# Reading substitutions in a minibinder against a DUF3293 protein

The target is a DUF3293 domain-containing protein from Gammaproteobacteria: MAYSHDTDTPLAHAFAATIYRITMNPAVDLYVDHPGPATIIEWCRRVADVPGGWIITADNPGASAHSAIDNRSRGAALDAELASAGIPGLATRHIDPAGRWPDEYGQLIATGDTAFVQALAARFGQAAIVSVAPDQCRLVWLD

The starting binder has 78 residues: SEERRERREQKYRASQLNADLLRDIRDAIDGGIDEEYAERLEDIADRLDDYAREGFDGPFSELEEIKDDLIEVLEEID

Modelled complex:
Amino acid sequence: MAYSHDTDTPLAHAFAATIYRITMNPAVDLYVDHPGPATIIEWCRRVADVPGGWIITADNPGASAHSAIDNRSRGAALDAELASAGIPGLATRHIDPAGRWPDEYGQLIATGDTAFVQALAARFGQAAIVSVAPDQCRLVWLD
Amino acid sequence: SEERRERREQKYRASQLNADLLRDIRDAIDGGIDEEYAERLEDIADRLDDYAREGFDGPFSELEEIKDDLIEVLEEID
Repeated sequence: MAYSHDTDTPLAHAFAATIYRITMNPAVDLYVDHPGPATIIEWCRRVADVPGGWIITADNPGASAHSAIDNRSRGAALDAELASAGIPGLATRHIDPAGRWPDEYGQLIATGDTAFVQALAARFGQAAIVSVAPDQCRLVWLD
Repeated sequence: SEERRERREQKYRASQLNADLLRDIRDAIDGGIDEEYAERLEDIADRLDDYAREGFDGPFSELEEIKDDLIEVLEEID
């Protein structure tokens, strides 16, 4: 399916409503179209000397539900790719507050290599990823 | 530094083994097995997820123990 950057689709609305919960102590919630949380921005600077990061997942490629064990296996493969690249990450939980979509799991990662991240997410069949920046977190469509 | 490179290499090896074991579990479950074995494999998958959640910083011997437990379950299925 060829995605457009139409902000009025059901998929775009689902992404805009999603709570991205980053595993920190205490946990930090992040939202598309809101500023990146200060603690997350500072973490990215501390661990990788970059001004921001990305939220990426391997779950449910093509925005199509997959079994829990398949998603766990896909997540492990993504984690291995990130480890191979030396990219630091924090686990994330992606929550639909309406309860219409099951939780997804992913990583908040600290890297300035935009092309690498977008290619990686596309290899895992993802429709979009989230860029995390101090001024605003943005949905980035991958095809 | 040498310590930083060694840590990255250890994480890479651990993450690869973790992914390989979880893929083996997925393949076994997808191949159709008794619920008793599926439950045991999912418990092993939980241990792999926990190891990954800690950033692959645990001892490599922990993954080797998980691998041995996985092999034992798979041999019982045969």

The site is a helical stretch of the target from Ile69 to Ser84. The binder's first helix lies along it, while Asp46 and Asp49 on the binder's second helix form salt bridges with target Arg72. Every structure and outcome here comes from computation, with no experiment to confirm it.

Each design makes substitutions in the baseline, the best binder so far, and is compared with it.

## Aspartate 46 to isoleucine

Isoleucine replaces an aspartate that pairs with target Arg72. Predicted binding is much weaker, and no reliable complex emerges. A hydrocarbon side chain cannot balance arginine's charge, so the lost salt bridge is the likely cause.

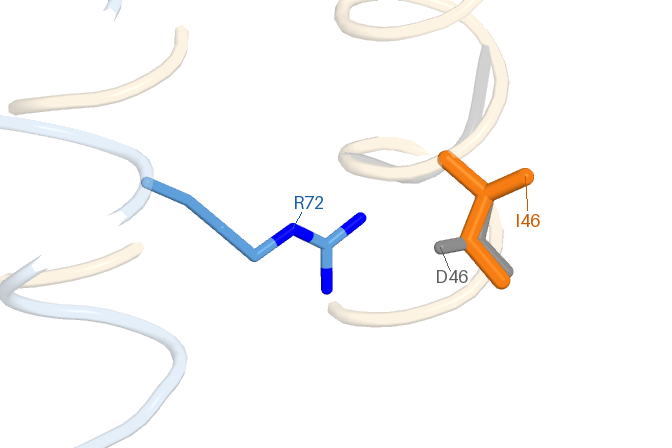
Aspartate 46 to isoleucine beside target Arg72, overlaid on the baseline pose, with the old side chain gray, the new one orange and the target blue. These views use one predicted model apiece and draw its polar contacts as dashes; the text follows the consensus of the predictions, so the two can differ.

## Glutamate 42 to aspartate

This substitution shortens a second-helix side chain that only grazes target Arg72. The design ranks far lower, with its placement uncertain. Aspartate keeps the charge but favors helices less, which may matter; the contacts alone do not explain the drop.

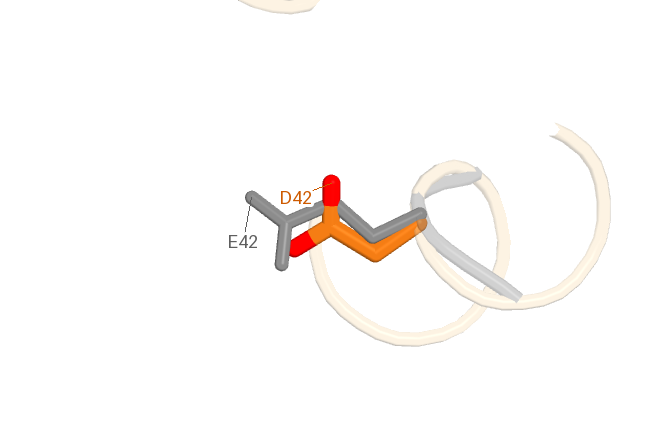
Glutamate 42 to aspartate, overlaid on the baseline pose.

## Leucine 22 to glutamine, aspartate 30 to tryptophan, aspartate 49 to glutamate

Binder Leu22 rests against target Arg72 and Ser73, Asp30 brushes target Ile69, and Asp49 pairs with target Arg72. Predicted affinity is much lower, and the binding geometry is unresolved. Making position 22 polar could cost packing, but any of the three substitutions might be responsible.

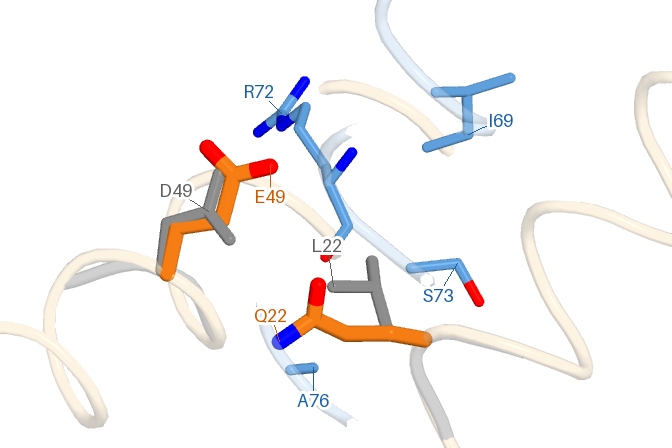
Leucine 22 to glutamine and aspartate 49 to glutamate, overlaid on the baseline pose near target Ile69, Arg72, Ser73 and Ala76.

## Arginine 4 to asparagine

Arg4, near the start of the binder's first helix, has no lasting contact with the target. The design comes out far behind in the prediction and lacks a dependable pose. No lost contact accounts for this.

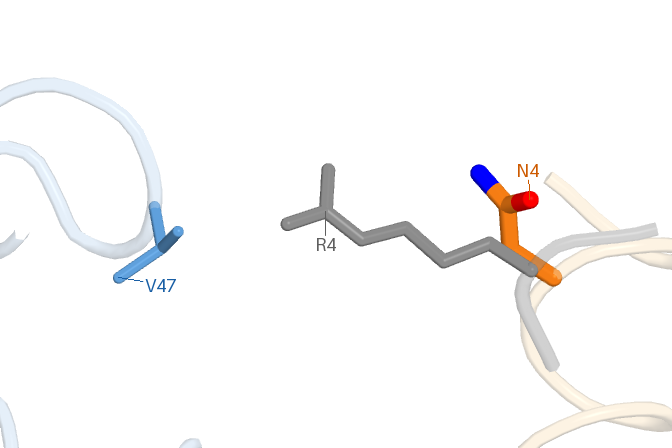
Arginine 4 to asparagine, overlaid on the baseline pose with target Val47.

## Leucine 22 to serine

Here the leucine lying against target Arg72 and Ser73 changes alone. The design is expected to be a much weaker binder and cannot be placed with confidence. Leucine probably supplies nonpolar surface that a polar residue cannot, an inference that also fits the glutamine design.

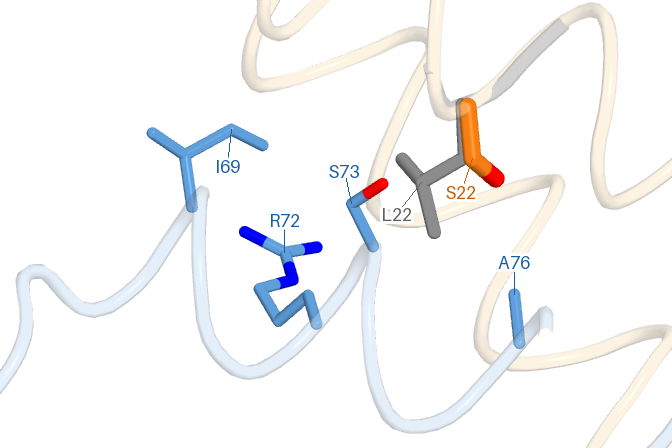
Leucine 22 to serine, overlaid on the baseline pose near target Ile69, Arg72, Ser73 and Ala76.

## Alanine 52 to isoleucine

Ala52, on the binder's second helix, just reaches target Asp79. With isoleucine, predicted binding is far weaker and no clear arrangement emerges. A branched side chain may be too bulky here.

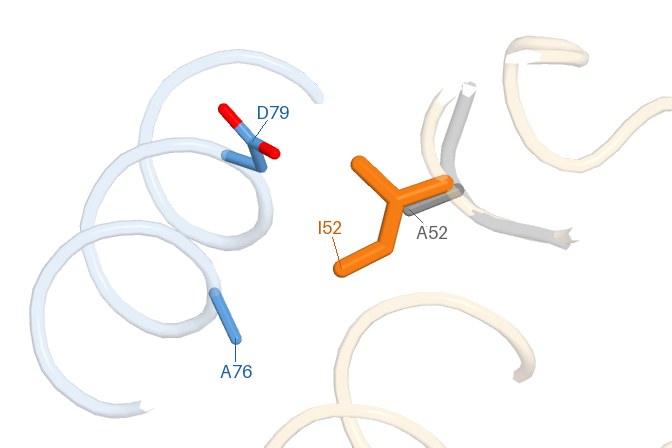
Alanine 52 to isoleucine, overlaid on the baseline pose near target Ala76 and Asp79.

## Arginine 26 to alanine

Binder Arg26 lies against target Ile69 and Ser73 and forms a salt bridge with target Asp70. The design ranks higher and becomes the baseline.

Ala26 keeps the contact with Ile69. Binder Asp30 gains a hydrogen bond to target Ser67, and binder Phe56 now meets target Ala83. The smaller residue may let the helices settle together, outweighing the lost salt bridge.

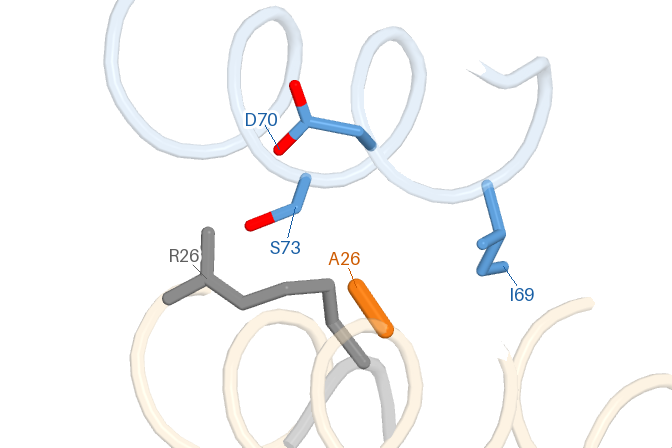
Arginine 26 to alanine, with target Ile69, Asp70 and Ser73.

## Arginine 23 to serine, alanine 26 to arginine, proline 59 to aspartate

Binder Arg23 pairs with target Asp70 and hydrogen-bonds to target Ser73. Ala26 touches target Ile69, while Pro59, in a binder loop, makes no steady contact. Predicted affinity is lower.

Ser23 only skims Ser73, and Asp59 stays off the target. Arg26 meets Ile69 and Ser73 without recovering its salt bridge, and the recent contacts with target Ser67 and Ala83 disappear. This fits a preference for a small residue at 26, though losing Arg23 could matter as much.

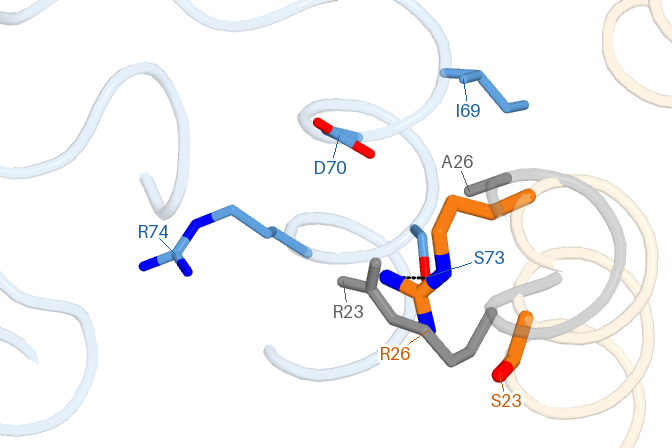
Alanine 26 to arginine and arginine 23 to serine, with target Ile69, Asp70, Ser73 and Arg74.

## Isoleucine 29 to leucine, aspartate 46 to glycine

Binder Ile29 contacts target Ile69, and Asp46 pairs with target Arg72. The design falls far behind in the prediction, with no trustworthy pose. Glycine removes the charge and can loosen a helix, making it the likelier culprit, although the leucine is not tested separately.

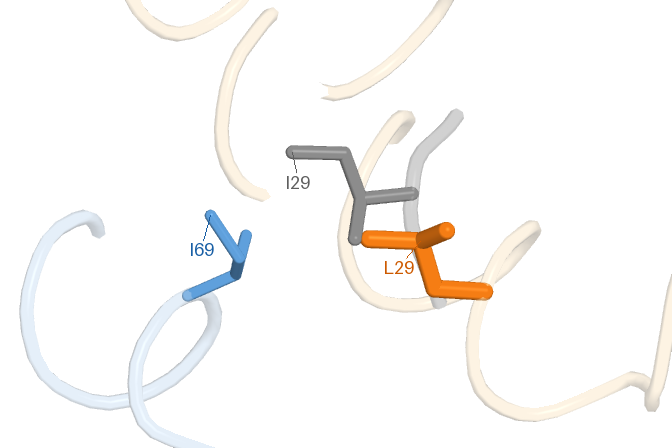
Isoleucine 29 to leucine, with target Ile69.

## Aspartate 49 to phenylalanine, arginine 53 to glutamine

On the binder's second helix, Asp49 forms a salt bridge with target Arg72, while Arg53 has no consistent partner. Predicted binding is much stronger, and both substitutions enter the baseline.

Phe49 packs against target Arg72 and Tyr105, and Gln53 lightly touches target Thr23, Ala91 and Tyr105. Binder Gln16 gains a hydrogen bond to the backbone of target Ala80. Meanwhile, binder Ala26 and Ile29 ease away from target Ile69, and Asp30 loses its bond to target Ser67.

An aromatic ring can lie against both arginine and tyrosine, plausibly offering more than the salt bridge did while Asp46 still balances the charge. Removing Arg53 may also help, so the credit is shared.

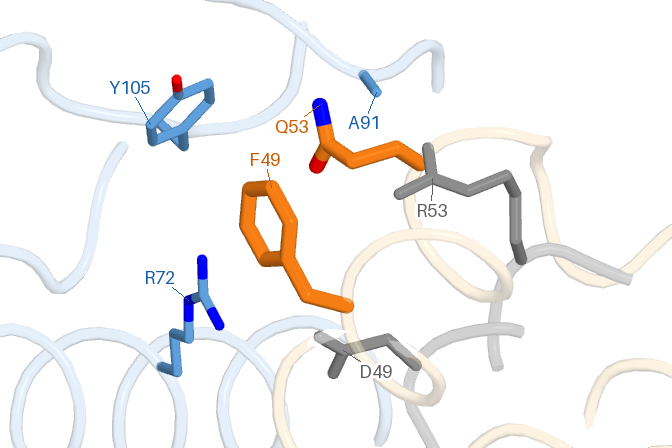
Aspartate 49 to phenylalanine and arginine 53 to glutamine, with target Arg72, Ala91 and Tyr105.

## Phenylalanine 56 to isoleucine

Phe56 reaches from a binder loop to rest on target Asp79. The design is expected to be a weaker binder. Ile56 holds no steady contact, suggesting that the ring's reach matters beyond simply being hydrophobic.

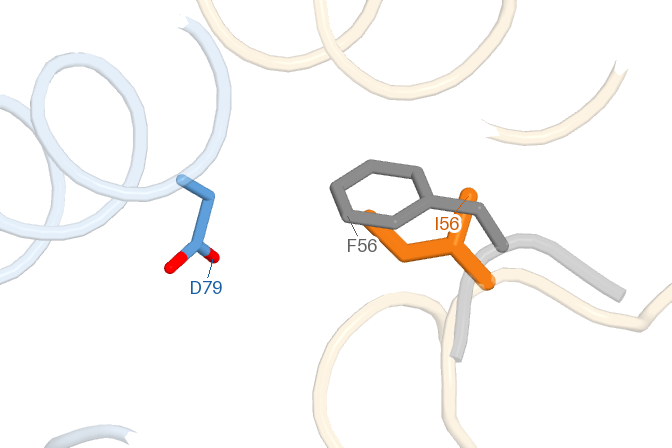
Phenylalanine 56 to isoleucine, with target Asp79.

## Alanine 19 to glutamate, arginine 23 to glutamine, alanine 45 to valine

Binder Ala19 sits against target Ala76. Arg23 now only grazes target Ser73, and Ala45 brushes target Ile69 and Arg72. The design ranks much lower, and its docking is uncertain. Glutamate would put bulk and charge into a close, nonpolar contact, though the other substitutions may contribute.

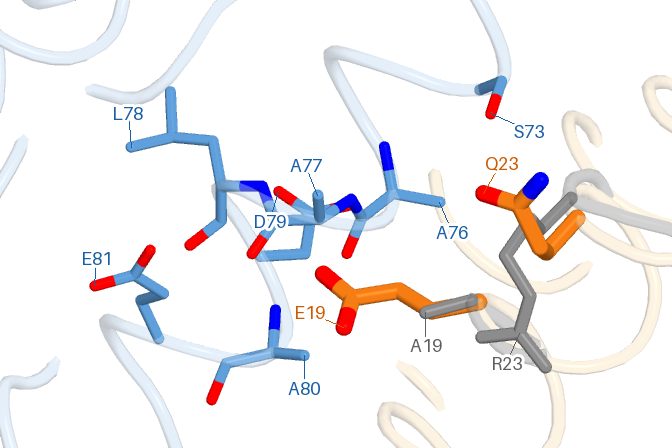
Alanine 19 to glutamate and arginine 23 to glutamine, overlaid on the baseline pose near target Ser73 and Ala76 through Glu81.

## Lysine 11 to alanine, alanine 45 to glycine, aspartate 46 to arginine

Binder Lys11 skims target Ala83 and Gly89, Ala45 skims target Ile69 and Arg72, and Asp46 pairs with Arg72. Predicted affinity is far lower, with no settled pose. Arg46 would set one positive charge against another, a possible cause consistent with the other replacements of Asp46.

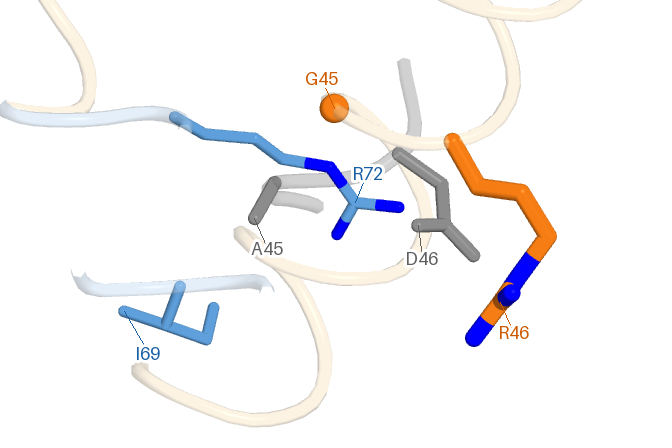
Aspartate 46 to arginine and alanine 45 to glycine, with target Ile69 and Arg72.

## Tyrosine 12 to lysine, aspartate 27 to asparagine, aspartate 30 to asparagine

Binder Tyr12 rests on target Ser84, Asp27 has no regular partner, and Asp30 sits near the like charge of target Asp70. The design comes out ahead in the prediction, and all three substitutions are carried forward.

Lys12 keeps the Ser84 contact, Asn27 stays free, and Asn30 hydrogen-bonds to Asp70. Binder Ile29 returns to target Ile69, while Gln16 loses its bond to target Ala80. Turning repulsion into a hydrogen bond is a plausible explanation, but Asn30 is never tested alone.

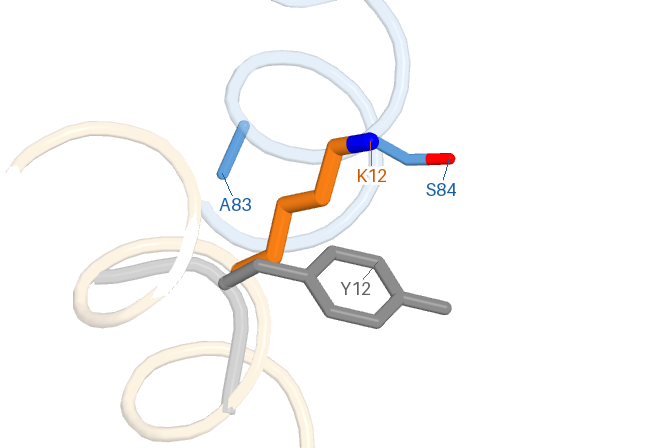
Tyrosine 12 to lysine, with target Ala83 and Ser84.

## Isoleucine 25 to valine

This substitution trims a carbon from a side chain touching target Ile69. Predicted binding is about the same, so the baseline stays. Val25 still reaches Ile69, although binder Leu22 loses contact with target Ser73. Either branched hydrophobic residue seems adequate.

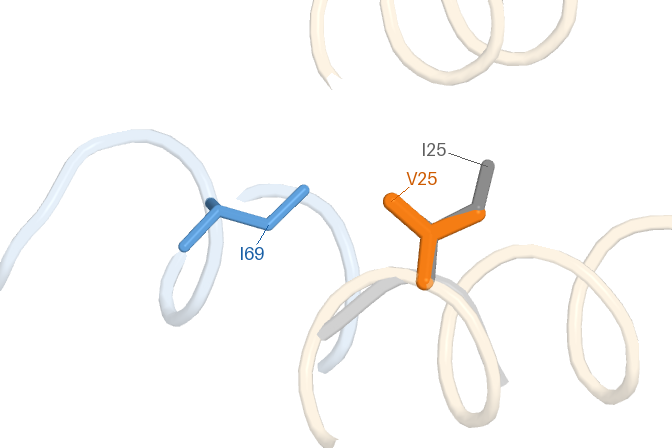
Isoleucine 25 to valine, with target Ile69.

## Arginine 8 to glutamate, alanine 26 to phenylalanine

Binder Arg8 just reaches target Gly86, and Ala26 lies lightly against target Ile69, Asp70 and Ser73. The design is expected to bind much more weakly and has no convincing pose. A ring at 26 may crowd the target helix, echoing the arginine results, but the charge reversal at 8 cannot be excluded.

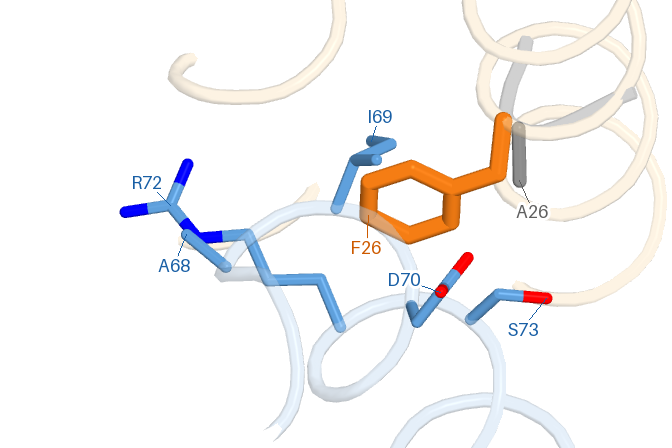
Alanine 26 to phenylalanine, overlaid on the baseline pose near target Ala68, Ile69, Asp70, Arg72 and Ser73.

## Phenylalanine 49 to histidine

Binder Phe49 lies against target Arg72 and Tyr105. With histidine, predicted affinity is essentially unchanged, and phenylalanine is retained. His49 touches the same residues, suggesting that a flat ring matters more here than strong hydrophobicity.

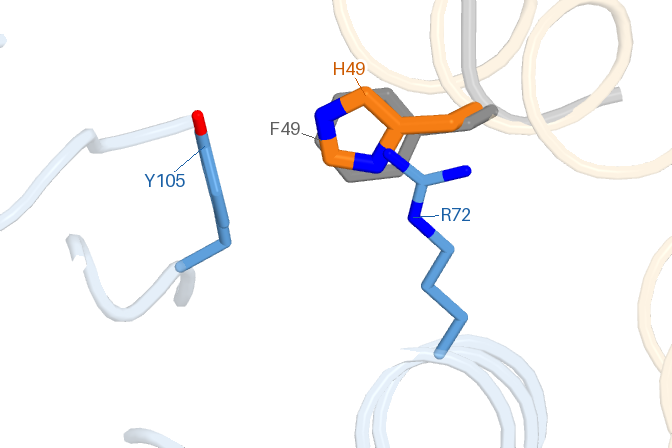
Phenylalanine 49 to histidine, with target Arg72 and Tyr105.

## Glutamine 53 to asparagine

Binder Gln53 makes glancing contact with target Thr23, Ala91 and Tyr105. The design ranks about level with the baseline, which is kept. Asn53 no longer reaches Tyr105, and the backbone of binder Ala45 gains a hydrogen bond to target Arg72. The amide's length appears to matter little.

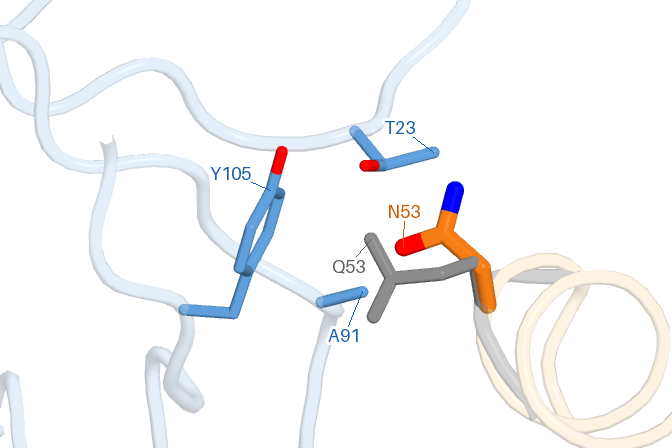
Glutamine 53 to asparagine, with target Thr23, Ala91 and Tyr105.

## The final design

The best design overall carries Lys12, Ala26, Asn27, Asn30, Phe49 and Gln53: SEERRERREQKKRASQLNADLLRDIANAINGGIDEEYAERLEDIADRLFDYAQEGFDGPFSELEEIKDDLIEVLEEID

It ranks far above the start, and its interface is predicted with confidence.

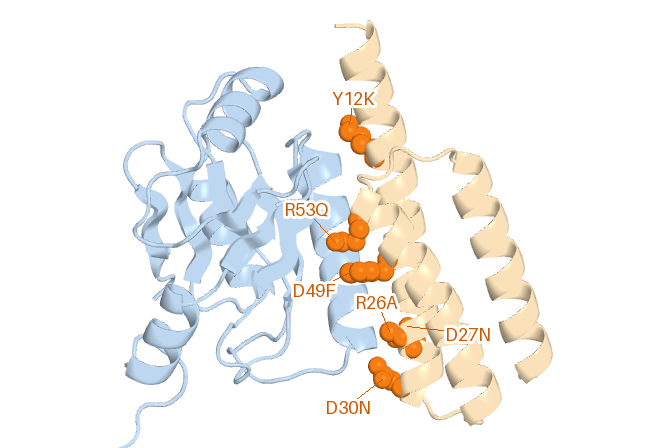
The final complex, with the target pale blue, the binder pale orange and the side chains that differ from the start as orange spheres.

## What this target wants from a binder

Around target Arg72, the predictions favor an aspartate at binder position 46, a ring at 49 that also reaches target Tyr105, and a nonpolar leucine at 22. Binder Phe56 extends the interface to target Asp79.

Along the first helix, the favored design sets small Ser15 and Ala19 against target Ala80 and Ala76, and branched hydrophobic residues at 25 and 29 against target Ile69. Alanine suits position 26. Neutral amides at 30, facing target Asp70, and at 53 also appear suitable, though both arrive alongside other substitutions.

The predictions argue against removing the charge at 46, making 22 polar, shortening 56, or adding bulk at 26 and 52, and more tentatively at 19. Even peripheral positions deserve caution, since asparagine at 4 and aspartate at 42 each sharply weaken predicted binding.